The starting design was a 68-residue minibinder, modelled as two helices and a trailing loop lying along the helices of its target, a phasin family protein from Halomonadaceae.

Target sequence: MANTDIKANYEKANQQFESVFFGPARAYANMMLDYTEKLANAQQEALRVYSELGFQQARAALQVKNAEDLRSYVEEQQKAAKEAGEQMKTDAEKVVSISKDFMQQSQELTQDSMKRGQEVAQENMQKGQQQAQEAMQRGEQQVEDSAKNVKASSKK

Starting binder sequence: SFSRALEAAEDALARLERTLDDAEREIDRLDDDGDDEIREIVRRIFSPTVEVNSAVKPLAFARPSPPN

Structure prediction before any mutation:
Amino acid sequence: MANTDIKANYEKANQQFESVFFGPARAYANMMLDYTEKLANAQQEALRVYSELGFQQARAALQVKNAEDLRSYVEEQQKAAKEAGEQMKTDAEKVVSISKDFMQQSQELTQDSMKRGQEVAQENMQKGQQQAQEAMQRGEQQVEDSAKNVKASSKK
Amino acid sequence: SFSRALEAAEDALARLERTLDDAEREIDRLDDDGDDEIREIVRRIFSPTVEVNSAVKPLAFARPSPPN
Repeated sequence: MANTDIKANYEKANQQFESVFFGPARAYANMMLDYTEKLANAQQEALRVYSELGFQQARAALQVKNAEDLRSYVEEQQKAAKEAGEQMKTDAEKVVSISKDFMQQSQELTQDSMKRGQEVAQENMQKGQQQAQEAMQRGEQQVEDSAKNVKASSKK
Repeated sequence: SFSRALEAAEDALARLERTLDDAEREIDRLDDDGDDEIREIVRRIFSPTVEVNSAVKPLAFARPSPPN
């Protein structure tokens, strides 16, 4: 019974520590990985698009032989610059959205972790108060029993 | 850092757009025999094009603002 109680108390303390500290830490790490993965995927897509545009622009520049070609090249670059600007806006909005979702998830996890920590602390305080009250009651009973035993012995 | 990278990329793009506008006006003043002038205009456009390419790479790797 005493060994079982010690094991049960140890396992419960581990569960509380897991739920308050390691569980939320693991959840936060998973959110960081998901956020990083979404950003990495967006970065890979953006790199591919801008790289293709850059090589296309470089190849077009090499083919300019006269003023007519140069005029066409400038017009194509003006159009490409406008498209790049619109793509930059789209990419920026995507990064903001991914970051906003991460911040909202992080705030929710922090709030849940605070509530769980408060619940565990309240349970432990209530249990501590009960254990202290029970210890005081046992001490008071032992003093009372000792006083009765002294009285009974002295009658004898 | 993402905000600064985006601003830098937008600035580089604006410089490219201005260079292209200037080049368009210079083309109207070219005679048909201006091979050296054509090559110089292409070189002038190429520099801000490289700047835009350079600016978008840090944008792709820039850190967003840290969460609270």

Along the binder's first helix, F2, L6, A9 and L13 covered a nonpolar stretch of the target formed by A81, M88, A92 and V95. Further on, L20 and I27 flanked target V74, E24 hydrogen-bonded to target Q78, and D28 formed a salt bridge with target R71. The second helix ran back past target L70, V64, Y73, Q57, Y50 and L47, and the tail reached target L39, F102 and M103.

Every structure and binding outcome here was computed, and none was measured. Each variant was built on the best design so far, called the template.

## L30N and A62S

Given L30N and A62S, the binder was predicted to bind far worse than the template. L30, in the loop between the helices, had only grazed target A67 and L70, as A62 in the second helix had grazed target Q43. The variant could not be placed reliably on the target. Both substitutions added polarity, but such faint contacts did not explain the loss.

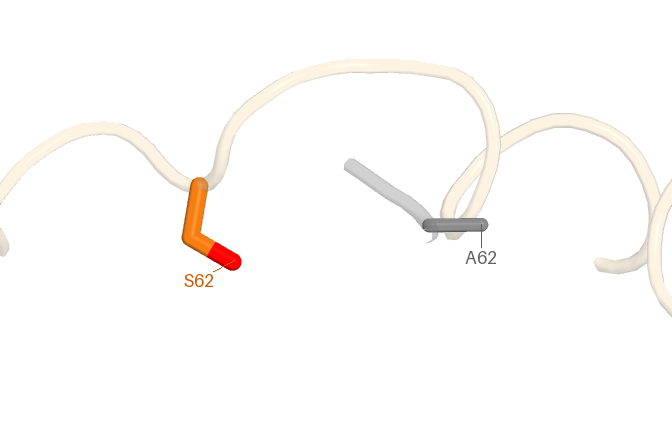
A62S laid onto the template's pose, with the old side chain gray and the new one orange; target residues, blue in the close-ups, are too distant to appear here. Only one of the repeated predictions is pictured each time, with dashes for its possible hydrogen bonds; the text goes by what most predictions agree on, which may be fewer bonds.

## I27Y and T49H

With I27Y and T49H in place, the modelled binder fell far short of the template. I27 had nestled against target L70, R71 and V74, and T49 against target Q57. No dependable binding arrangement emerged. Either new ring may have crowded a site suited to a compact side chain.

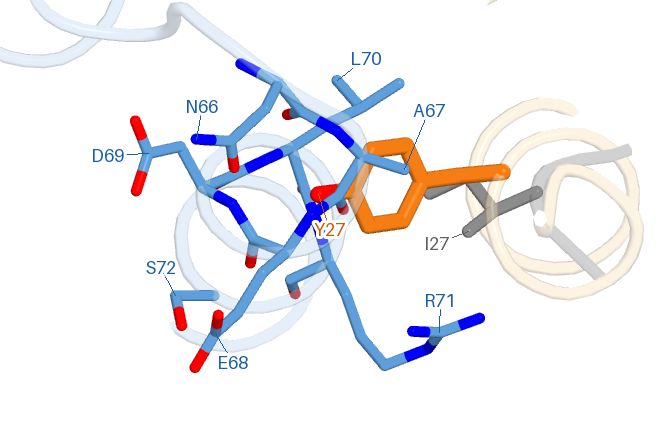
I27Y laid onto the template's pose, beside target residues N66 through S72.

## I27V

After I27V, the predicted interface was about as stable as before. Valine kept the packing against target L70 and R71, and its backbone hydrogen-bonded to R71. Target V74 lost touch with binder positions 20 and 27, and target F102 with binder P67. A smaller branched hydrophobic residue apparently sufficed, but the template was left unchanged.

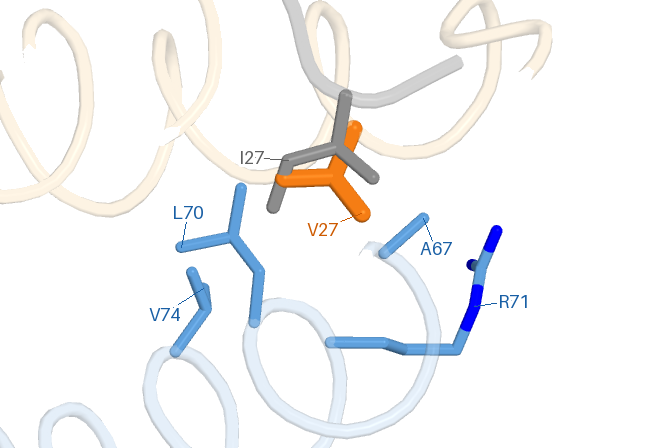
I27V with target A67, L70, R71 and V74.

## T49E

A binder given T49E was expected to bind far worse. Threonine, midway along the second helix, had rested against target Q57, whereas the glutamate variant had no well-defined position on the target. A longer, charged side chain may have been costly to shield from water there.

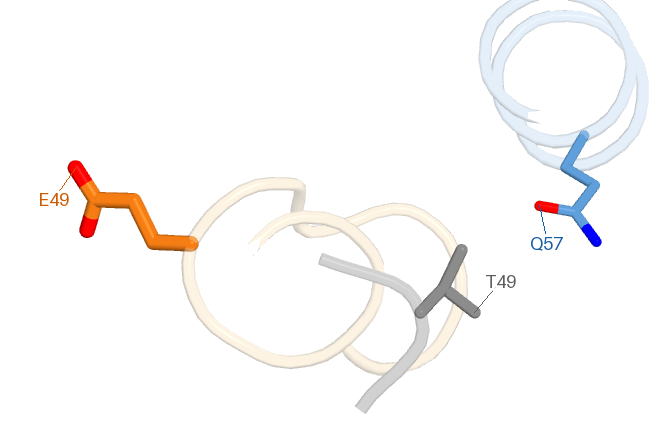
T49E laid onto the template's pose, beside target Q57.

## V56L

With V56L, the binder appeared to match the template in predicted binding. Leucine preserved the second helix's contact with target Y50 and also reached target M88. The site seemed to have room for a slightly larger hydrophobic residue, but the added contact brought no advantage and the substitution was not kept.

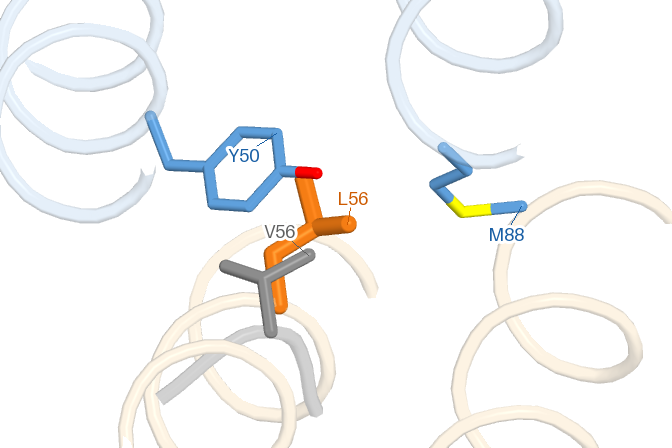
V56L with target Y50 and M88.

## A9M and D28S

The computed interface after A9M and D28S was far less stable. A9 had sat against target M88, and D28 had paired with target R71. The variant's placement was uncertain. Methionine added bulk and serine removed the charge needed for a salt bridge, so either could have been responsible.

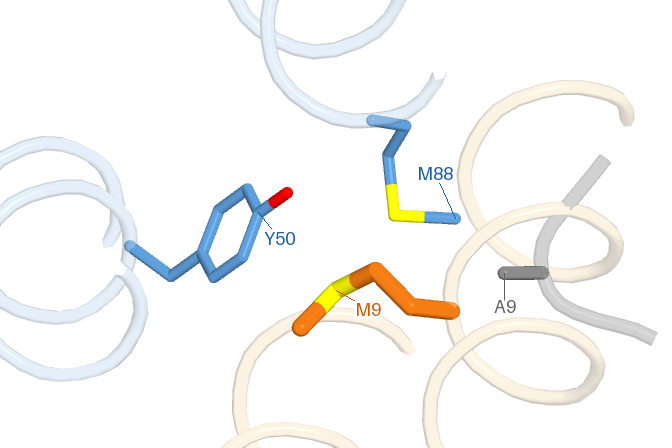
A9M with target Y50 and M88.

## F2W and A60K

Given F2W and A60K, the binder was predicted to bind worse. F2 had lain against target A92 and V95, while A60, late in the second helix, had brushed target Q43 and L47. No trustworthy new contacts could be assigned. The larger ring or the added positive charge might have fitted poorly, but their effects could not be separated.

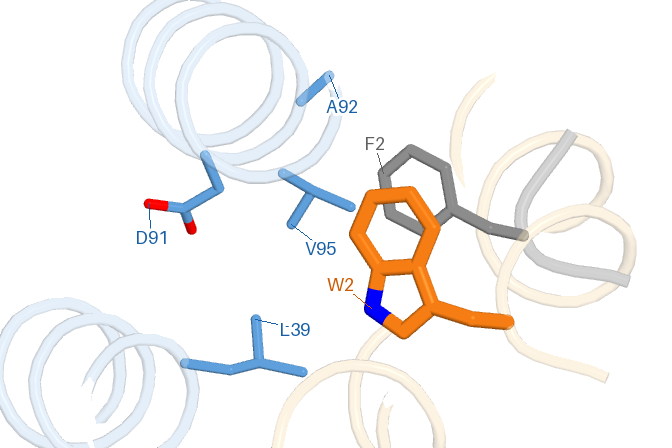
F2W with target L39, D91, A92 and V95.

## A9V and L20N

With A9V and L20N in place, the modelled binder greatly underperformed the template. These first-helix positions had contacted target M88 and target V74, Q77 and Q78, respectively, and the variant found no convincing fit. Valine may have crowded its site, or asparagine may have given up useful nonpolar packing. Both also favor helices less than the residues they replaced.

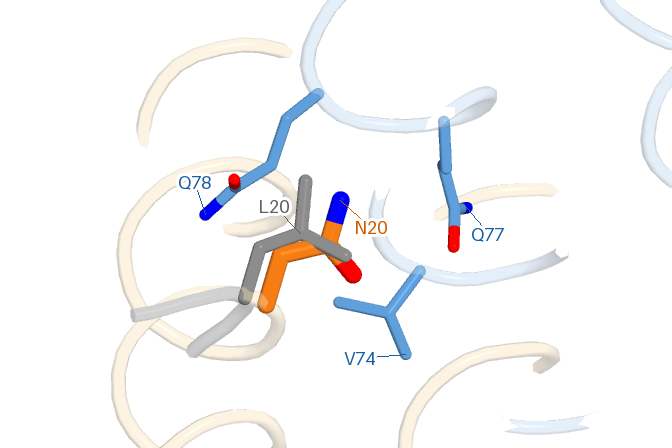
L20N with target V74, Q77 and Q78.

## A60Q

The interface after A60Q was predicted to be about as stable as before. Where alanine had made only glancing contact, glutamine packed against target L47 and formed a backbone hydrogen bond with target Q43. The position seemed to tolerate a longer neutral side chain, but the substitution was not carried forward.

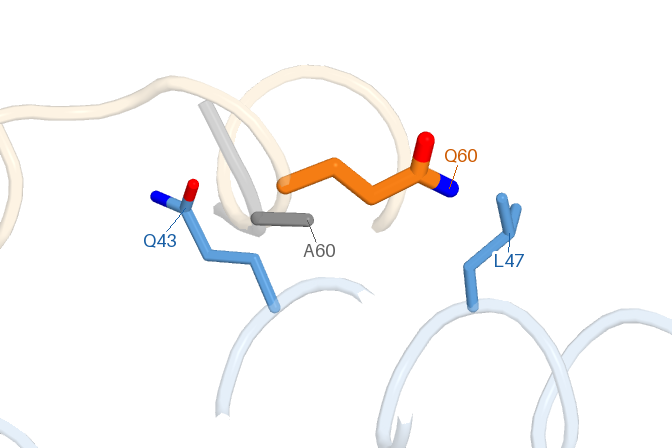
A60Q with target Q43 and L47.

## L20K and A60E

A binder carrying L20K and A60E was expected to bind far worse. Lysine replaced the leucine lying against target V74, Q77 and Q78, and glutamate replaced the alanine near target Q43 and L47. The complex could not be modelled with confidence. Partly burying either charge could have been unfavorable.

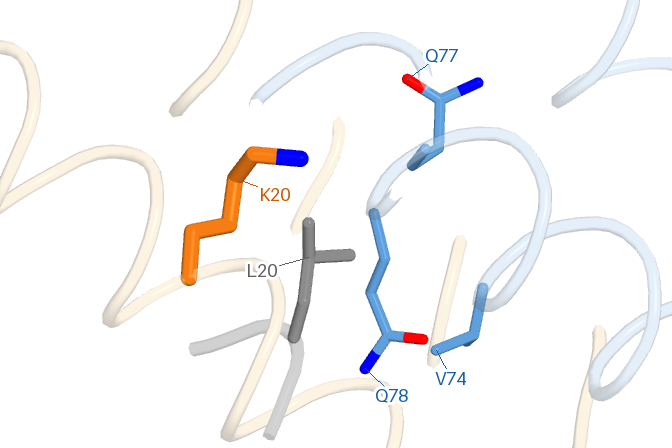
L20K laid onto the template's pose, beside target V74, Q77 and Q78.

## V56P

With V56P, predicted binding fell far below the template's. Valine had leaned on target Y50, but the proline variant had no reliable pose. Since leucine had been tolerated here, the likely cause lay in the backbone: proline lacks the amide hydrogen that a helix uses for hydrogen bonding, and it may have kinked the second helix.

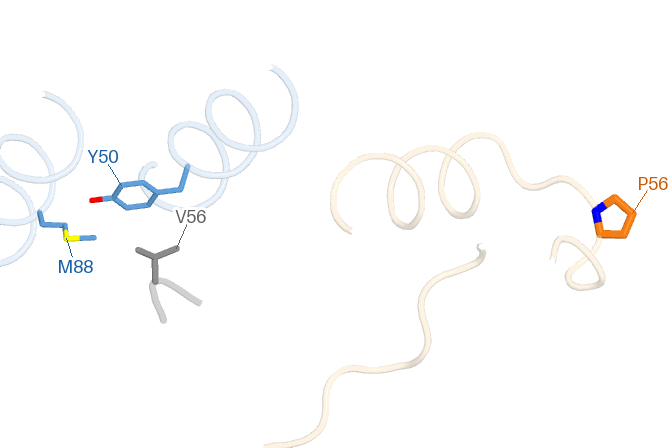
V56P laid onto the template's pose, beside target Y50 and M88.

## L30R

After L30R, the modelled interface was far less stable, and the binder's position was unresolved. Leucine's light contact with target A67 and L70 offered little explanation. Both variants with a polar residue at position 30 had now fared badly, so the leucine may have helped to organize the turn between the binder's helices.

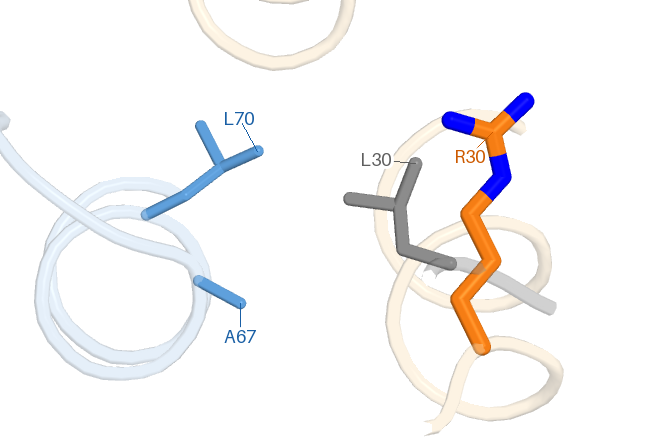
L30R laid onto the template's pose, beside target A67 and L70.

## A9L

Given A9L alone, the binder was predicted to bind far worse. Alanine's methyl group had fitted against target M88, whereas leucine yielded no credible complex. Enlarging this residue was therefore enough for a large loss, consistent with the paired variants containing A9M and A9V. The first helix probably passed too close to the target to allow more bulk.

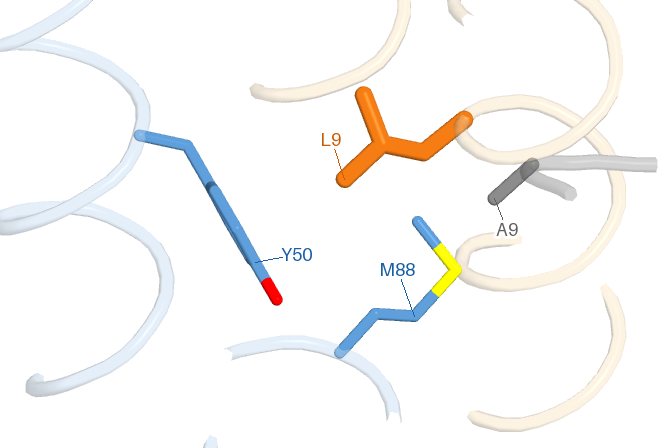
A9L with target Y50 and M88.

## L13W and E24Q

With L13W and E24Q in place, the binder trailed far behind the template in computed binding. L13 had packed against target A81 and M88, and E24 had hydrogen-bonded to target Q78. The variant's contacts were uncertain. Tryptophan may have been too large, or glutamine a weaker hydrogen-bond acceptor, but neither was tested alone.

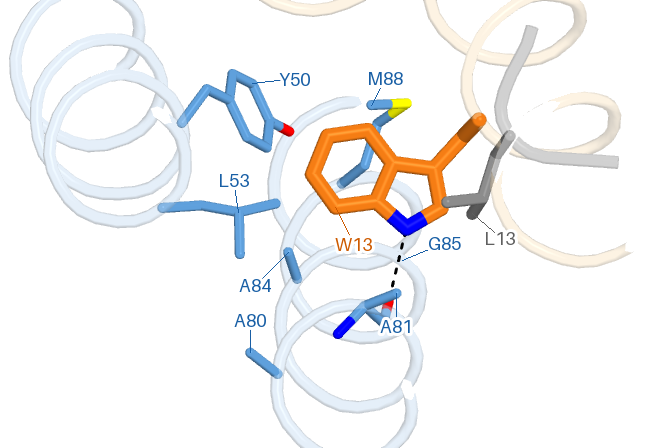
L13W with target Y50, L53, A80, A81, A84, G85 and M88.

## F61L

The predicted interface after F61L was more stable, and this variant became the template. Near the end of the second helix, leucine retained phenylalanine's packing against target L47 and added a backbone hydrogen bond to target Q43. Neighboring binder A60 also came to rest against target Y50. The smaller side chain may have let the helix settle more closely.

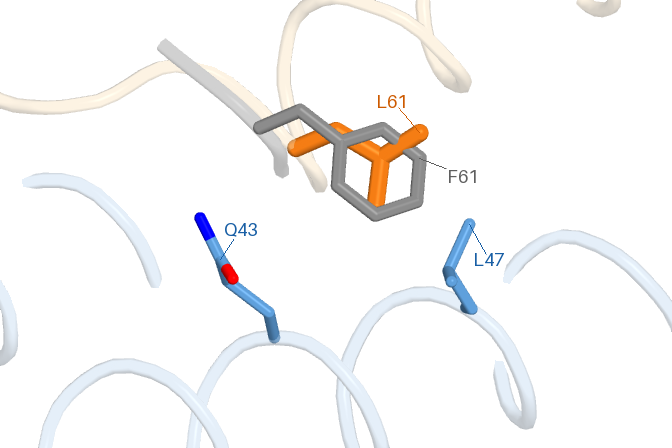
F61L with target Q43 and L47.

## P66V

Given P66V, the binder was expected to bind about as well as the F61L template. This tail proline had made no steady contact with the target. Valine reached target F102, but binder P67 lost its own contact with that ring. One contact apparently replaced another, and the substitution was not kept.

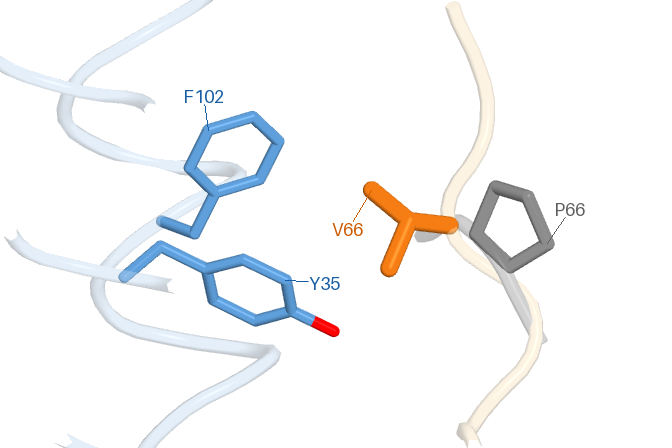
P66V with target Y35 and F102.

## I27V and R63Y

With I27V and R63Y in place, the binder was predicted to outbind the template by a wide margin, and both were kept. In the tail, R63 had merely skimmed target L39. Tyrosine packed against target A42, Q43, D91 and V95 and hydrogen-bonded to D91, a role suited to a broad ring with a polar tip. V27 stayed against target L70 and R71, though it and binder L20 again lost target V74.

Elsewhere, binder F2 gained contact with target D91 and binder V42 with target Y73, while L61 lost its contacts with target Q43 and L47. The earlier neutral result for I27V pointed toward the tyrosine, but R63Y was never tested alone, so the gain belonged to the pair.

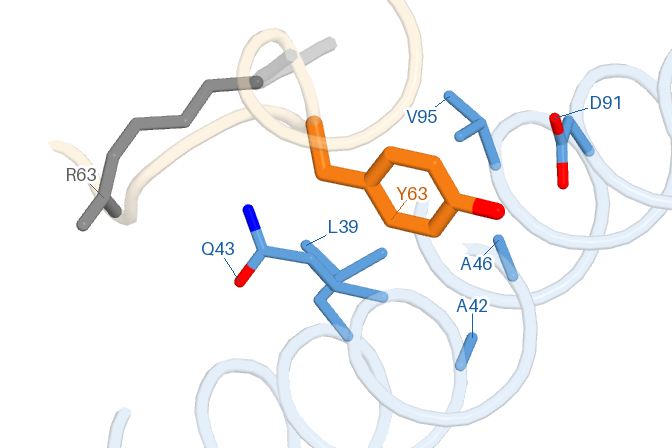
R63Y with target L39, A42, Q43, A46, D91 and V95.

## The final design

The best design carried I27V, F61L and R63Y. Its interface was confidently modelled, and it was predicted to bind far better than the starting design.

Final binder sequence: SFSRALEAAEDALARLERTLDDAEREVDRLDDDGDDEIREIVRRIFSPTVEVNSAVKPLALAYPSPPN

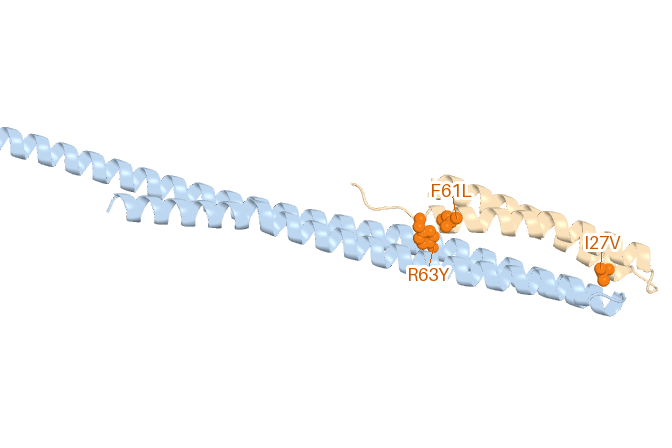
The whole final complex, with the target pale blue, the binder pale orange and the side chains that differ from the start as orange spheres.

Against this target, the predictions favored a long, mostly hydrophobic face with a few polar contacts. On the first helix, aromatic F2 covered target A92 and V95, small A9 and aliphatic L13 met target M88, and L20 lay against target Q77 and Q78, with E24 hydrogen-bonding to Q78. Either isoleucine or valine served at position 27, beside target L70 and R71.

On the second helix, I38, I41, V42 and I45, which were never varied, covered the target patch around V64, L70 and Y73. The predictions preferred compact, neutral threonine at binder position 49, accepted valine or leucine at 56 and alanine or glutamine at 60, and favored leucine over phenylalanine at 61. In the best design, a tyrosine at 63 bridged the target segments around Q43 and D91.

The clearest things to avoid in the binder were bulk at position 9, arginine at 30, glutamate at 49 and proline at 56. Polar residues at 20 and large rings at 13 or 27 also fared poorly in the predictions, though only in combination with other substitutions.